The target is the cyanophage baseplate Pam3 plug gp18 domain-containing protein from Bacillota.

Target sequence: MKNEYIPIDKELCPYEFSIQIGVELFRIEVLYNDVGDFFSVSLYREEEALVLGEKLVYGVPLFADMYTQAFPAPTIVPLDESGEENTVTYDNLGDSVFLVVDNQ

Starting nanobody binder, numbered sequentially along the chain: QVQLVETGGGLVQAGGSLRLSCAASGNVSSIKQMGWFRQAPGKQRELVAAILNSGILIYADSVKGRFTISRDNTKGSVYLQMNSLKPEDTAVYYCAAQSHDYISSKFDYWGRGTQVTVSS

Predicted complex (target, then binder):
Amino acid sequence: MKNEYIPIDKELCPYEFSIQIGVELFRIEVLYNDVGDFFSVSLYREEEALVLGEKLVYGVPLFADMYTQAFPAPTIVPLDESGEENTVTYDNLGDSVFLVVDNQ
Amino acid sequence: QVQLVETGGGLVQAGGSLRLSCAASGNVSSIKQMGWFRQAPGKQRELVAAILNSGILIYADSVKGRFTISRDNTKGSVYLQMNSLKPEDTAVYYCAAQSHDYISSKFDYWGRGTQVTVSS
């Protein structure tokens, strides 16, 4: 599969980055829970929290339960394009599992 | 194979501006996304900005509003306009590209880097 992905610097967690879609600027905060071995993300616009603490779950699109007009973005899904993984872990994120952007 | 060459680095005073350029050569039609990373001495390499084919732009929080990534579709070049520079921006800046020549979806191609030094 030849999709592009949103880069994650897992060694920097907790950290934030900005994502710009058209003229809209969002901020994403990335946290890692080492007890449960999972990542979570929060989505902000300016100072407004749109999504707090959404767990990265394999095959589950991010931000799906909020109104899409607040995040008018392509689908972002944690996936392994080879199909060999079925979870998101510290070891596989950025190695075999990526935040894949699907807008094609 | 893709080769990347960065230019535009140098010494600048705080508050100043620089524009970095990255020229891609080789199998440039295989490039999916490009980005700029930086590494200061003794620190981890970090993503500064990325530009996706989908039109999504990604910026490190520390540079948002000051840095702008752009791409020249006719030349396959990527640029980083750096305004309001701070001493904290001092680092070696690397151009990187994701290509579908490899199984991994990582940034697989890297330039040699260009030094940016911001004096106060």

Every structure and binding outcome here comes from prediction, and none has been measured.

Is the mutant with binder edits L52K, L57P and Q98D predicted to be a weaker or stronger partner for the target?

Result: Far weaker, it appears, with no reliable placement on the target. In the starting binder, CDR2 residues L52 and L57 lie against target E4 and Q20 respectively, and Q98 in CDR3 meets target Y5. Two new charges and a proline arrive together, so the cause cannot be singled out. The starting design remains the template, the base for each mutant until one improves on it.

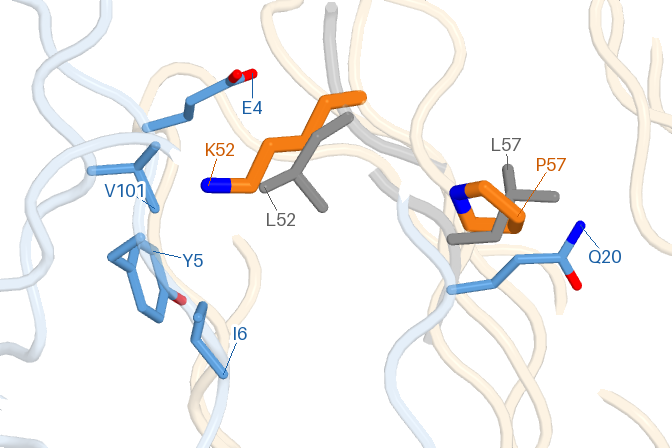
L52K and L57P are overlaid on the template's pose near target E4 and Q20, with old side chains gray, new ones orange and target residues blue. In every panel, a dashed line is a polar contact in that particular model; the description keeps to bonds found in a majority of the models.

Can you tell whether Q33I with S105R improves or worsens predicted binding?

Result: Neither; it looks neutral, and the template stands. In CDR1, Q33 hydrogen-bonds to the backbone of target Y5, whereas isoleucine rests against target E4 and Y5. In CDR3, arginine gives up the bonds from S105 to target Y5 and E81. The new packing may offset these losses.

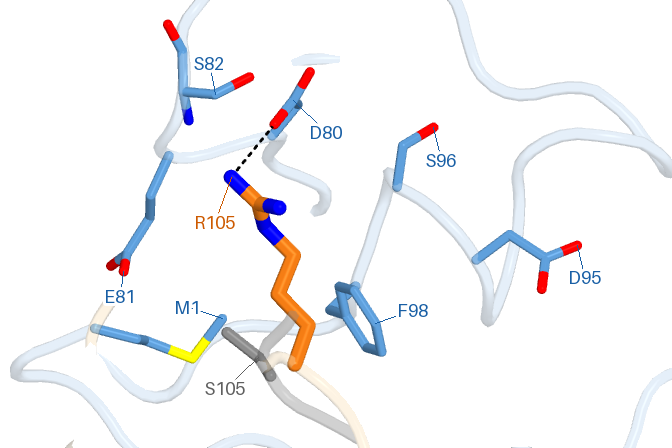
S105R is shown with target E81, D95 and F98.

How would you characterise the impact of K106D and F107L on the modelled bound state?

Result: It is essentially unaltered, and neither edit is kept. CDR3 loses the salt bridge from K106 to target D95 and the ring contacts of F107 with target Y5 and P7. The replacements only graze the target, which suggests that those interactions are dispensable here.

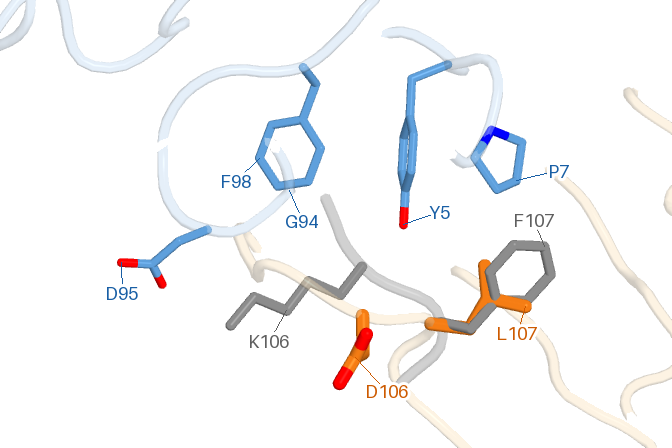
K106D and F107L are shown with target Y5, P7 and D95.

Do Q33I, L57E and Q98G strengthen the binder's predicted hold on the target?

Result: No, predicted binding gets weaker. E57 preserves the backbone hydrogen bond to target Q20, but I33 trades its bond to target Y5 for nonpolar contact, and G98 has no side chain to lay against that tyrosine. Binder K32 also loses its bonds to target K2 and N3, so a looser fit along the target's N-terminus may be responsible.

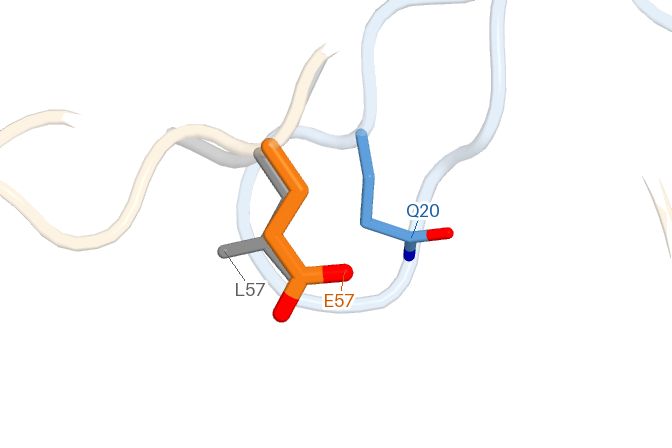
L57E is shown beside target Q20.

Up, down or flat: predicted binding after I56G?

Result: Sharply down, and the model finds no convincing complex. I56 in CDR2 nestles against target I19 and P74. Glycine removes the whole side chain, and since this is the only edit, that hydrophobic contact is probably an anchor, though added backbone flexibility could also matter.

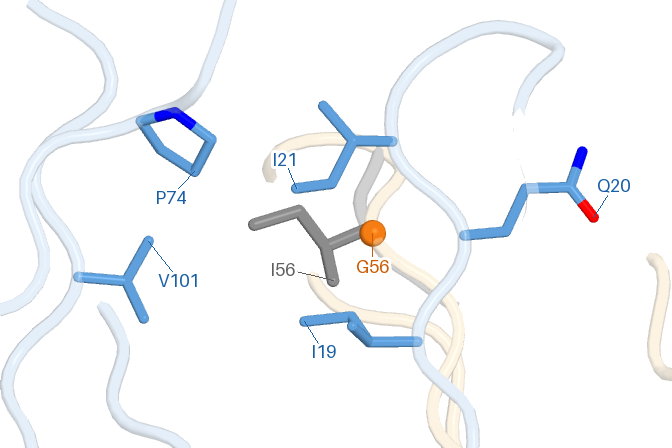
I56G is shown with target I19, P74 and V101.

True or false: Q33V with S54R makes the nanobody a weaker predicted binder.

Result: True, it is predicted to be much weaker, with an uncertain binding position. In the template, Q33 hydrogen-bonds to the backbone of target Y5, and S54 in CDR2 to target E4. Valine's side chain cannot form such a bond and arginine is far bulkier than serine, so either might contribute.

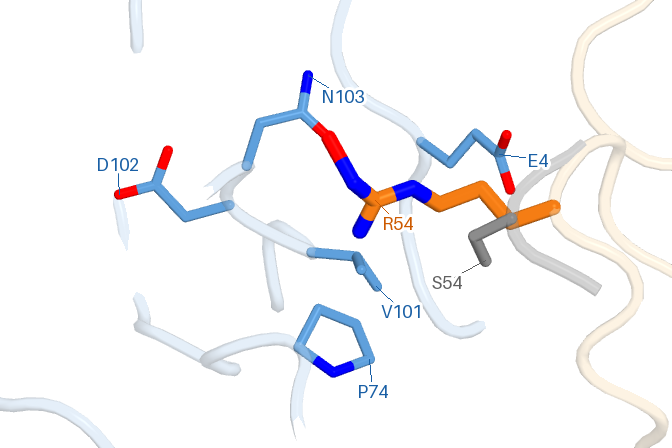
S54R is shown with target E4, V101 and N103.

Is the L52R mutant expected to be a weaker or stronger partner?

Result: Much weaker, by prediction, and no dependable pose emerges. L52 lies against target E4, so a positive charge might seem attractive. Yet both mutants with a basic residue here fare badly, suggesting that the site suits a compact nonpolar side chain better than a long charged one.

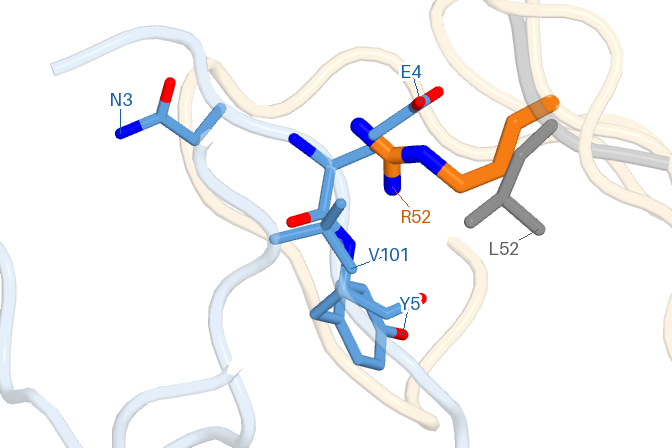
L52R is overlaid on the template's pose near target N3, E4 and Y5.

Does L57M improve or worsen predicted binding?

Result: Neither; it looks neutral, so leucine stays. Methionine keeps both the backbone hydrogen bond and the side-chain contact with target Q20. Pairing between backbones need not depend on one particular side chain, which may explain the tolerance.

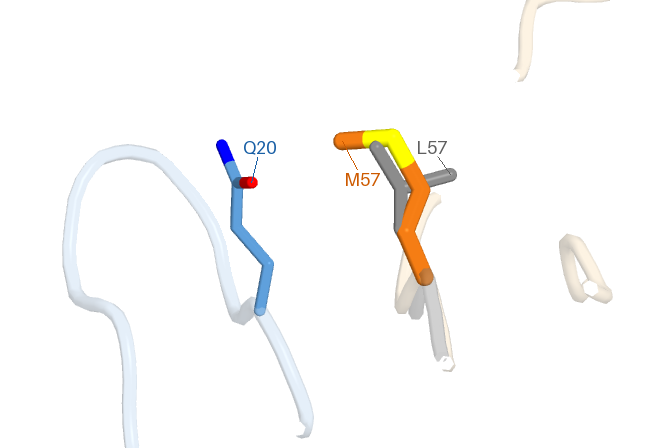
L57M is shown beside target Q20.

What do I56V, L57H and I58V do to the modelled bound state?

Result: It is greatly destabilised. V56 still reaches target I19 and P74, V58 still reaches target I6 and F17, and H57 keeps the backbone bond to target Q20 while losing the packing. The contacts change too little to explain so large a drop, though the shorter valines may fill the hydrophobic surface less snugly.

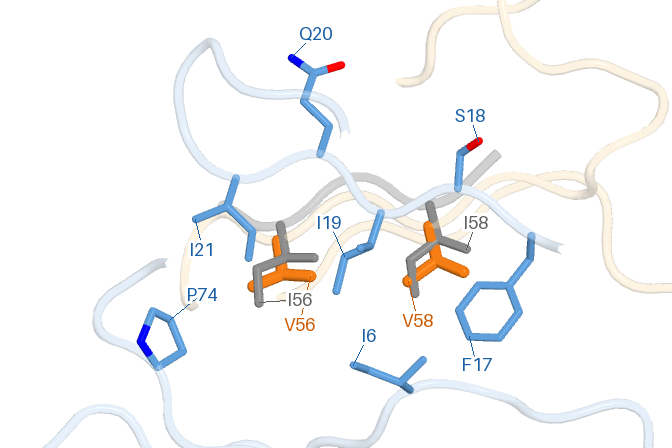
I56V and I58V are shown with target I6, F17, I19 and P74.

Does S54R alone strengthen the predicted hold on the target?

Result: No, predicted binding stays roughly where it was, and serine is retained. The side-chain hydrogen bond to target E4 gives way to contact with target N103, apparently an even exchange. The earlier collapse of Q33V with S54R therefore points to Q33V or to the combination.

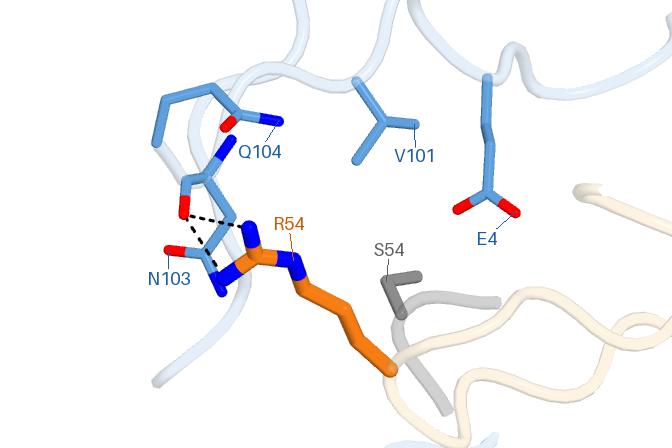
S54R is shown with target E4, N103 and Q104.

Up, down or flat: computed binding after S54T and L57P?

Result: Far down. T54 loses the bond to target E4, and binder K32 loses contacts with target K2 and N3. P57 retains a backbone bond to target Q20, but proline is rigid and has no amide hydrogen, so it may strain the strand pairing. Neither edit is tested alone.

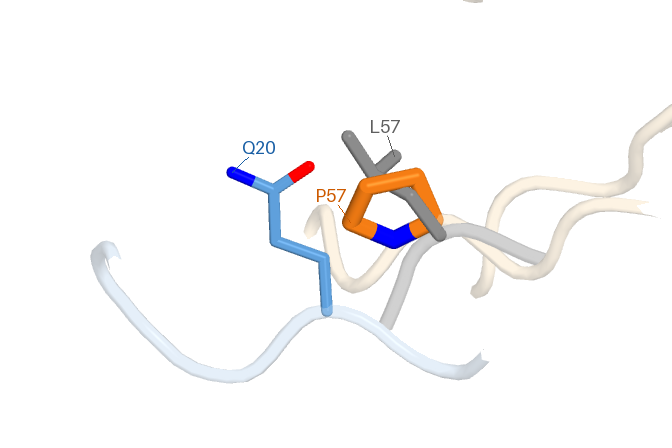
L57P is shown beside target Q20.

True or false: L52Q, G55N and I58W weaken predicted binding.

Result: True, and severely, leaving no trustworthy placement. In the template, L52 contacts target E4, G55 skims target Q20, and I58 fits against target I6 and F17. Tryptophan may be too large for that spot, but the other two CDR2 edits could equally be the cause.

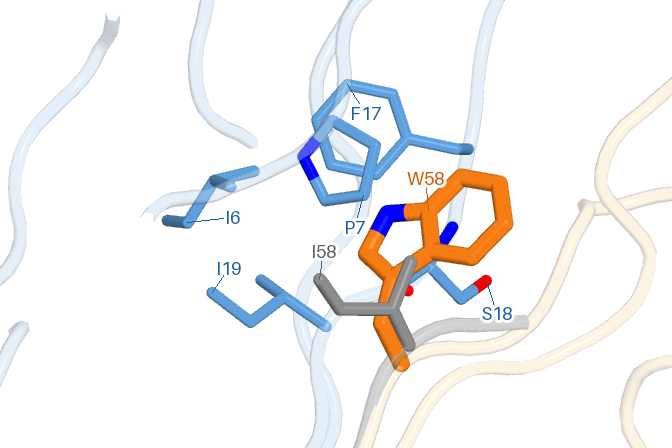
I58W is overlaid on the template's pose near target I6, F17 and I19.

Is the mutant carrying I56V and I58T a weaker or stronger predicted partner?

Result: Far weaker, it appears, and the complex is poorly defined. Both isoleucines shrink, and threonine brings a hydroxyl to the position facing nonpolar target I6 and F17. This supports the inference that the patch needs well-fitted hydrophobic side chains.

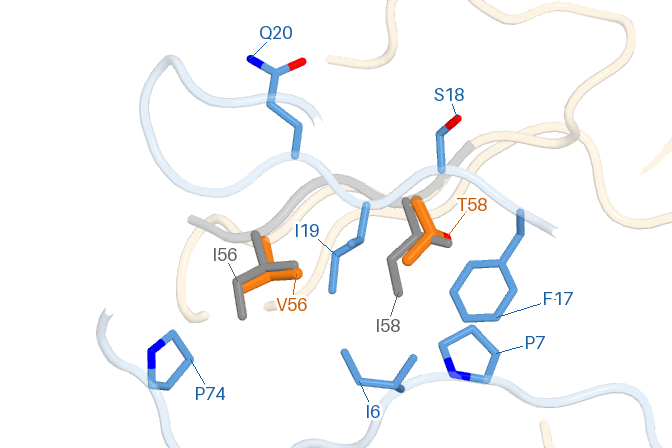
I56V and I58T are shown with target I6, F17, I19 and P74.

Can you tell whether G55H with K106H improves or worsens modelled binding?

Result: It worsens it greatly. H55 adds a backbone bond to target G22, while H106 exchanges the salt bridge with target D95 for bonds to target Y5 and G94. These contacts do not explain the loss. Since an earlier mutant tolerates losing that bridge, one possibility is that the CDR2 turn needs glycine's flexibility.

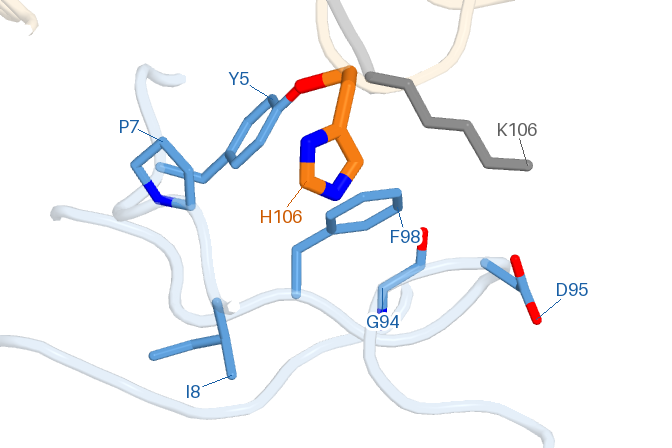
K106H is shown with target Y5, G94, D95 and F98.

How would you characterise the impact of Q98E, H100E and Y102S on the predicted bound state?

Result: It is stabilised, and this mutant becomes the template. E98 keeps glutamine's contact with target Y5 and adds a hydrogen bond, a natural pairing of carboxylate and tyrosine hydroxyl. E100 brushes target M1 where histidine brushed target K2, and position 102 makes no lasting contact before or after. The new bond may help, but the gain belongs to the three CDR3 edits together.

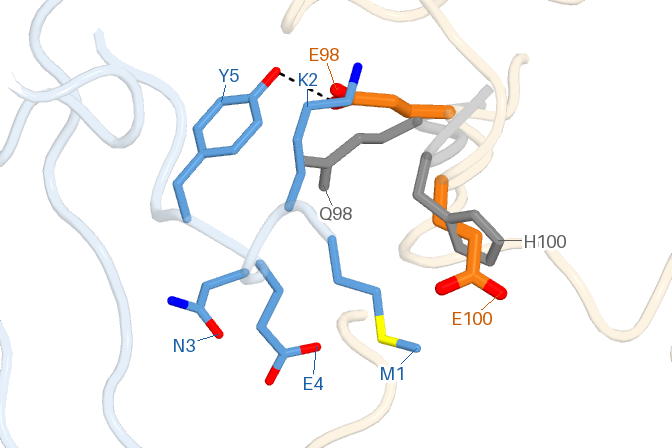
Q98E and H100E are shown with target M1, K2 and Y5.

Does F107W strengthen the binder's modelled hold on the target?

Result: Yes, it strengthens predicted binding and joins the template. Phenylalanine rests on target P7, whereas tryptophan only lightly meets target Y5 and P7, so its own contacts do not explain the gain. The larger ring may act indirectly, since binder K106 gains a bond to the backbone of target G94 and binder K32 regains packing against target N3.

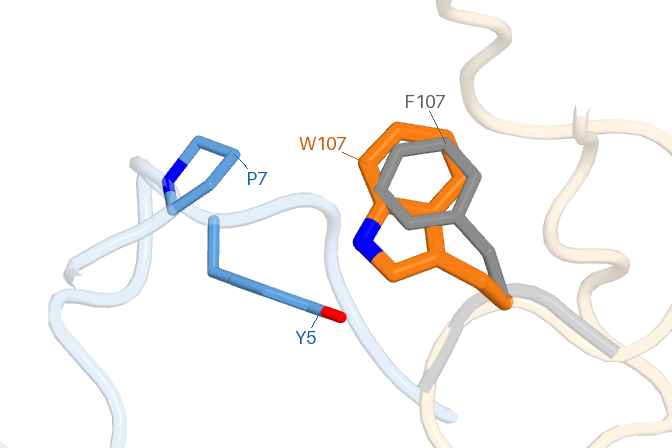
F107W is shown with target Y5 and P7.

Up, down or flat: predicted binding after Q33F and S102L?

Result: Down, so the template is unchanged. F33 lies against target Y5 and P7 but cannot make glutamine's hydrogen bond to the target backbone. L102 gains a backbone bond to target K2, while binder K106 loses contact with target F98. The lost glutamine bond may contribute, although the edits are not separated.

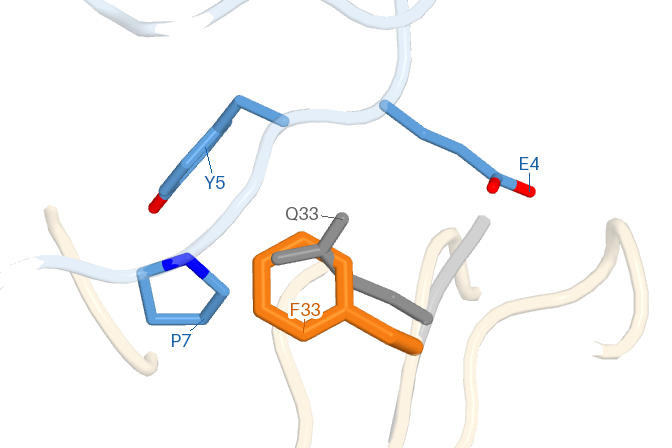
Q33F is shown with target E4, Y5 and P7.

True or false: K32L with S105G makes the nanobody a weaker predicted binder.

Result: False, it is predicted to be stronger, and both edits are kept. In CDR1, leucine gives up lysine's hydrogen bond to target N3 but spreads across target M1, K2 and N3. G105 forms a backbone bond to target Y5, where the template's serine has no consistent contact. Broader packing and a more pliable CDR3 could each play a part.

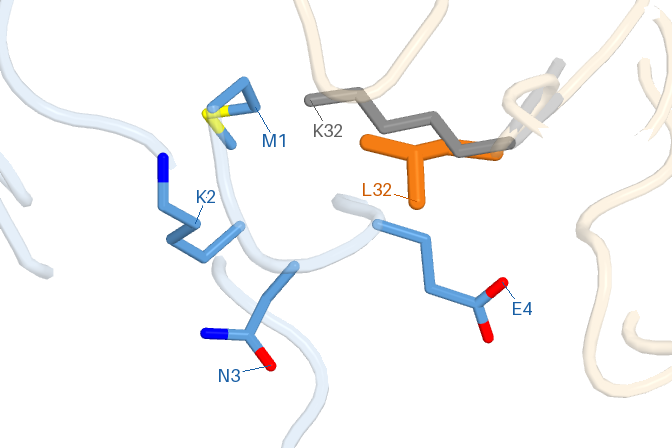
K32L is shown with target M1, K2 and N3.

The best design overall carries K32L, Q98E, H100E, Y102S, S105G and F107W. It is predicted to bind far better than the starting nanobody, with a confidently modelled interface.

Final sequence: QVQLVETGGGLVQAGGSLRLSCAASGNVSSILQMGWFRQAPGKQRELVAAILNSGILIYADSVKGRFTISRDNTKGSVYLQMNSLKPEDTAVYYCAAESEDSISGKWDYWGRGTQVTVSS

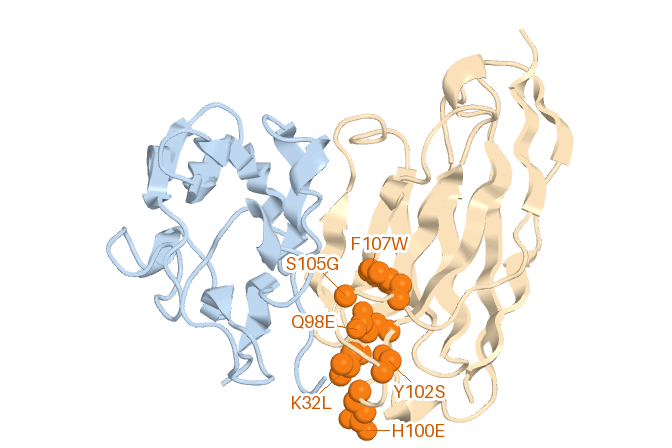
The final complex is shown with the target pale blue, the binder pale orange and the side chains that differ from the start as orange spheres.

The predictions favor a binder that preserves CDR2. Binder I56 and I58 cover a hydrophobic surface formed by target I6, F17, I19, P74 and V101, while the backbones of binder L57 and Y59 pair with target Q20 and S18. Isoleucine is preferred at 56 and 58, leucine at 52 and possibly glycine at 55. Position 57 accepts methionine, and 54 accepts arginine.

The predicted gains come from CDR1 and CDR3, along the target's N-terminal stretch. The favored combination has a nonpolar leucine at binder position 32, hydrogen-bonding Q33 and E98 at target Y5, and a flexible glycine at 105. In the final model, the large ring of binder W107 bonds to target Y5 and rests on target P7, and the backbones of binder E100 and S102 pair with target M1. Of the retained edits, only F107W is shown to help on its own.

The predictions argue against removing the side chain at binder position 56 or placing a long basic one at 52. With less certainty, because the edits come in groups, they also disfavor smaller, polar or much larger residues at 58, proline at 57, and valine or phenylalanine at 33.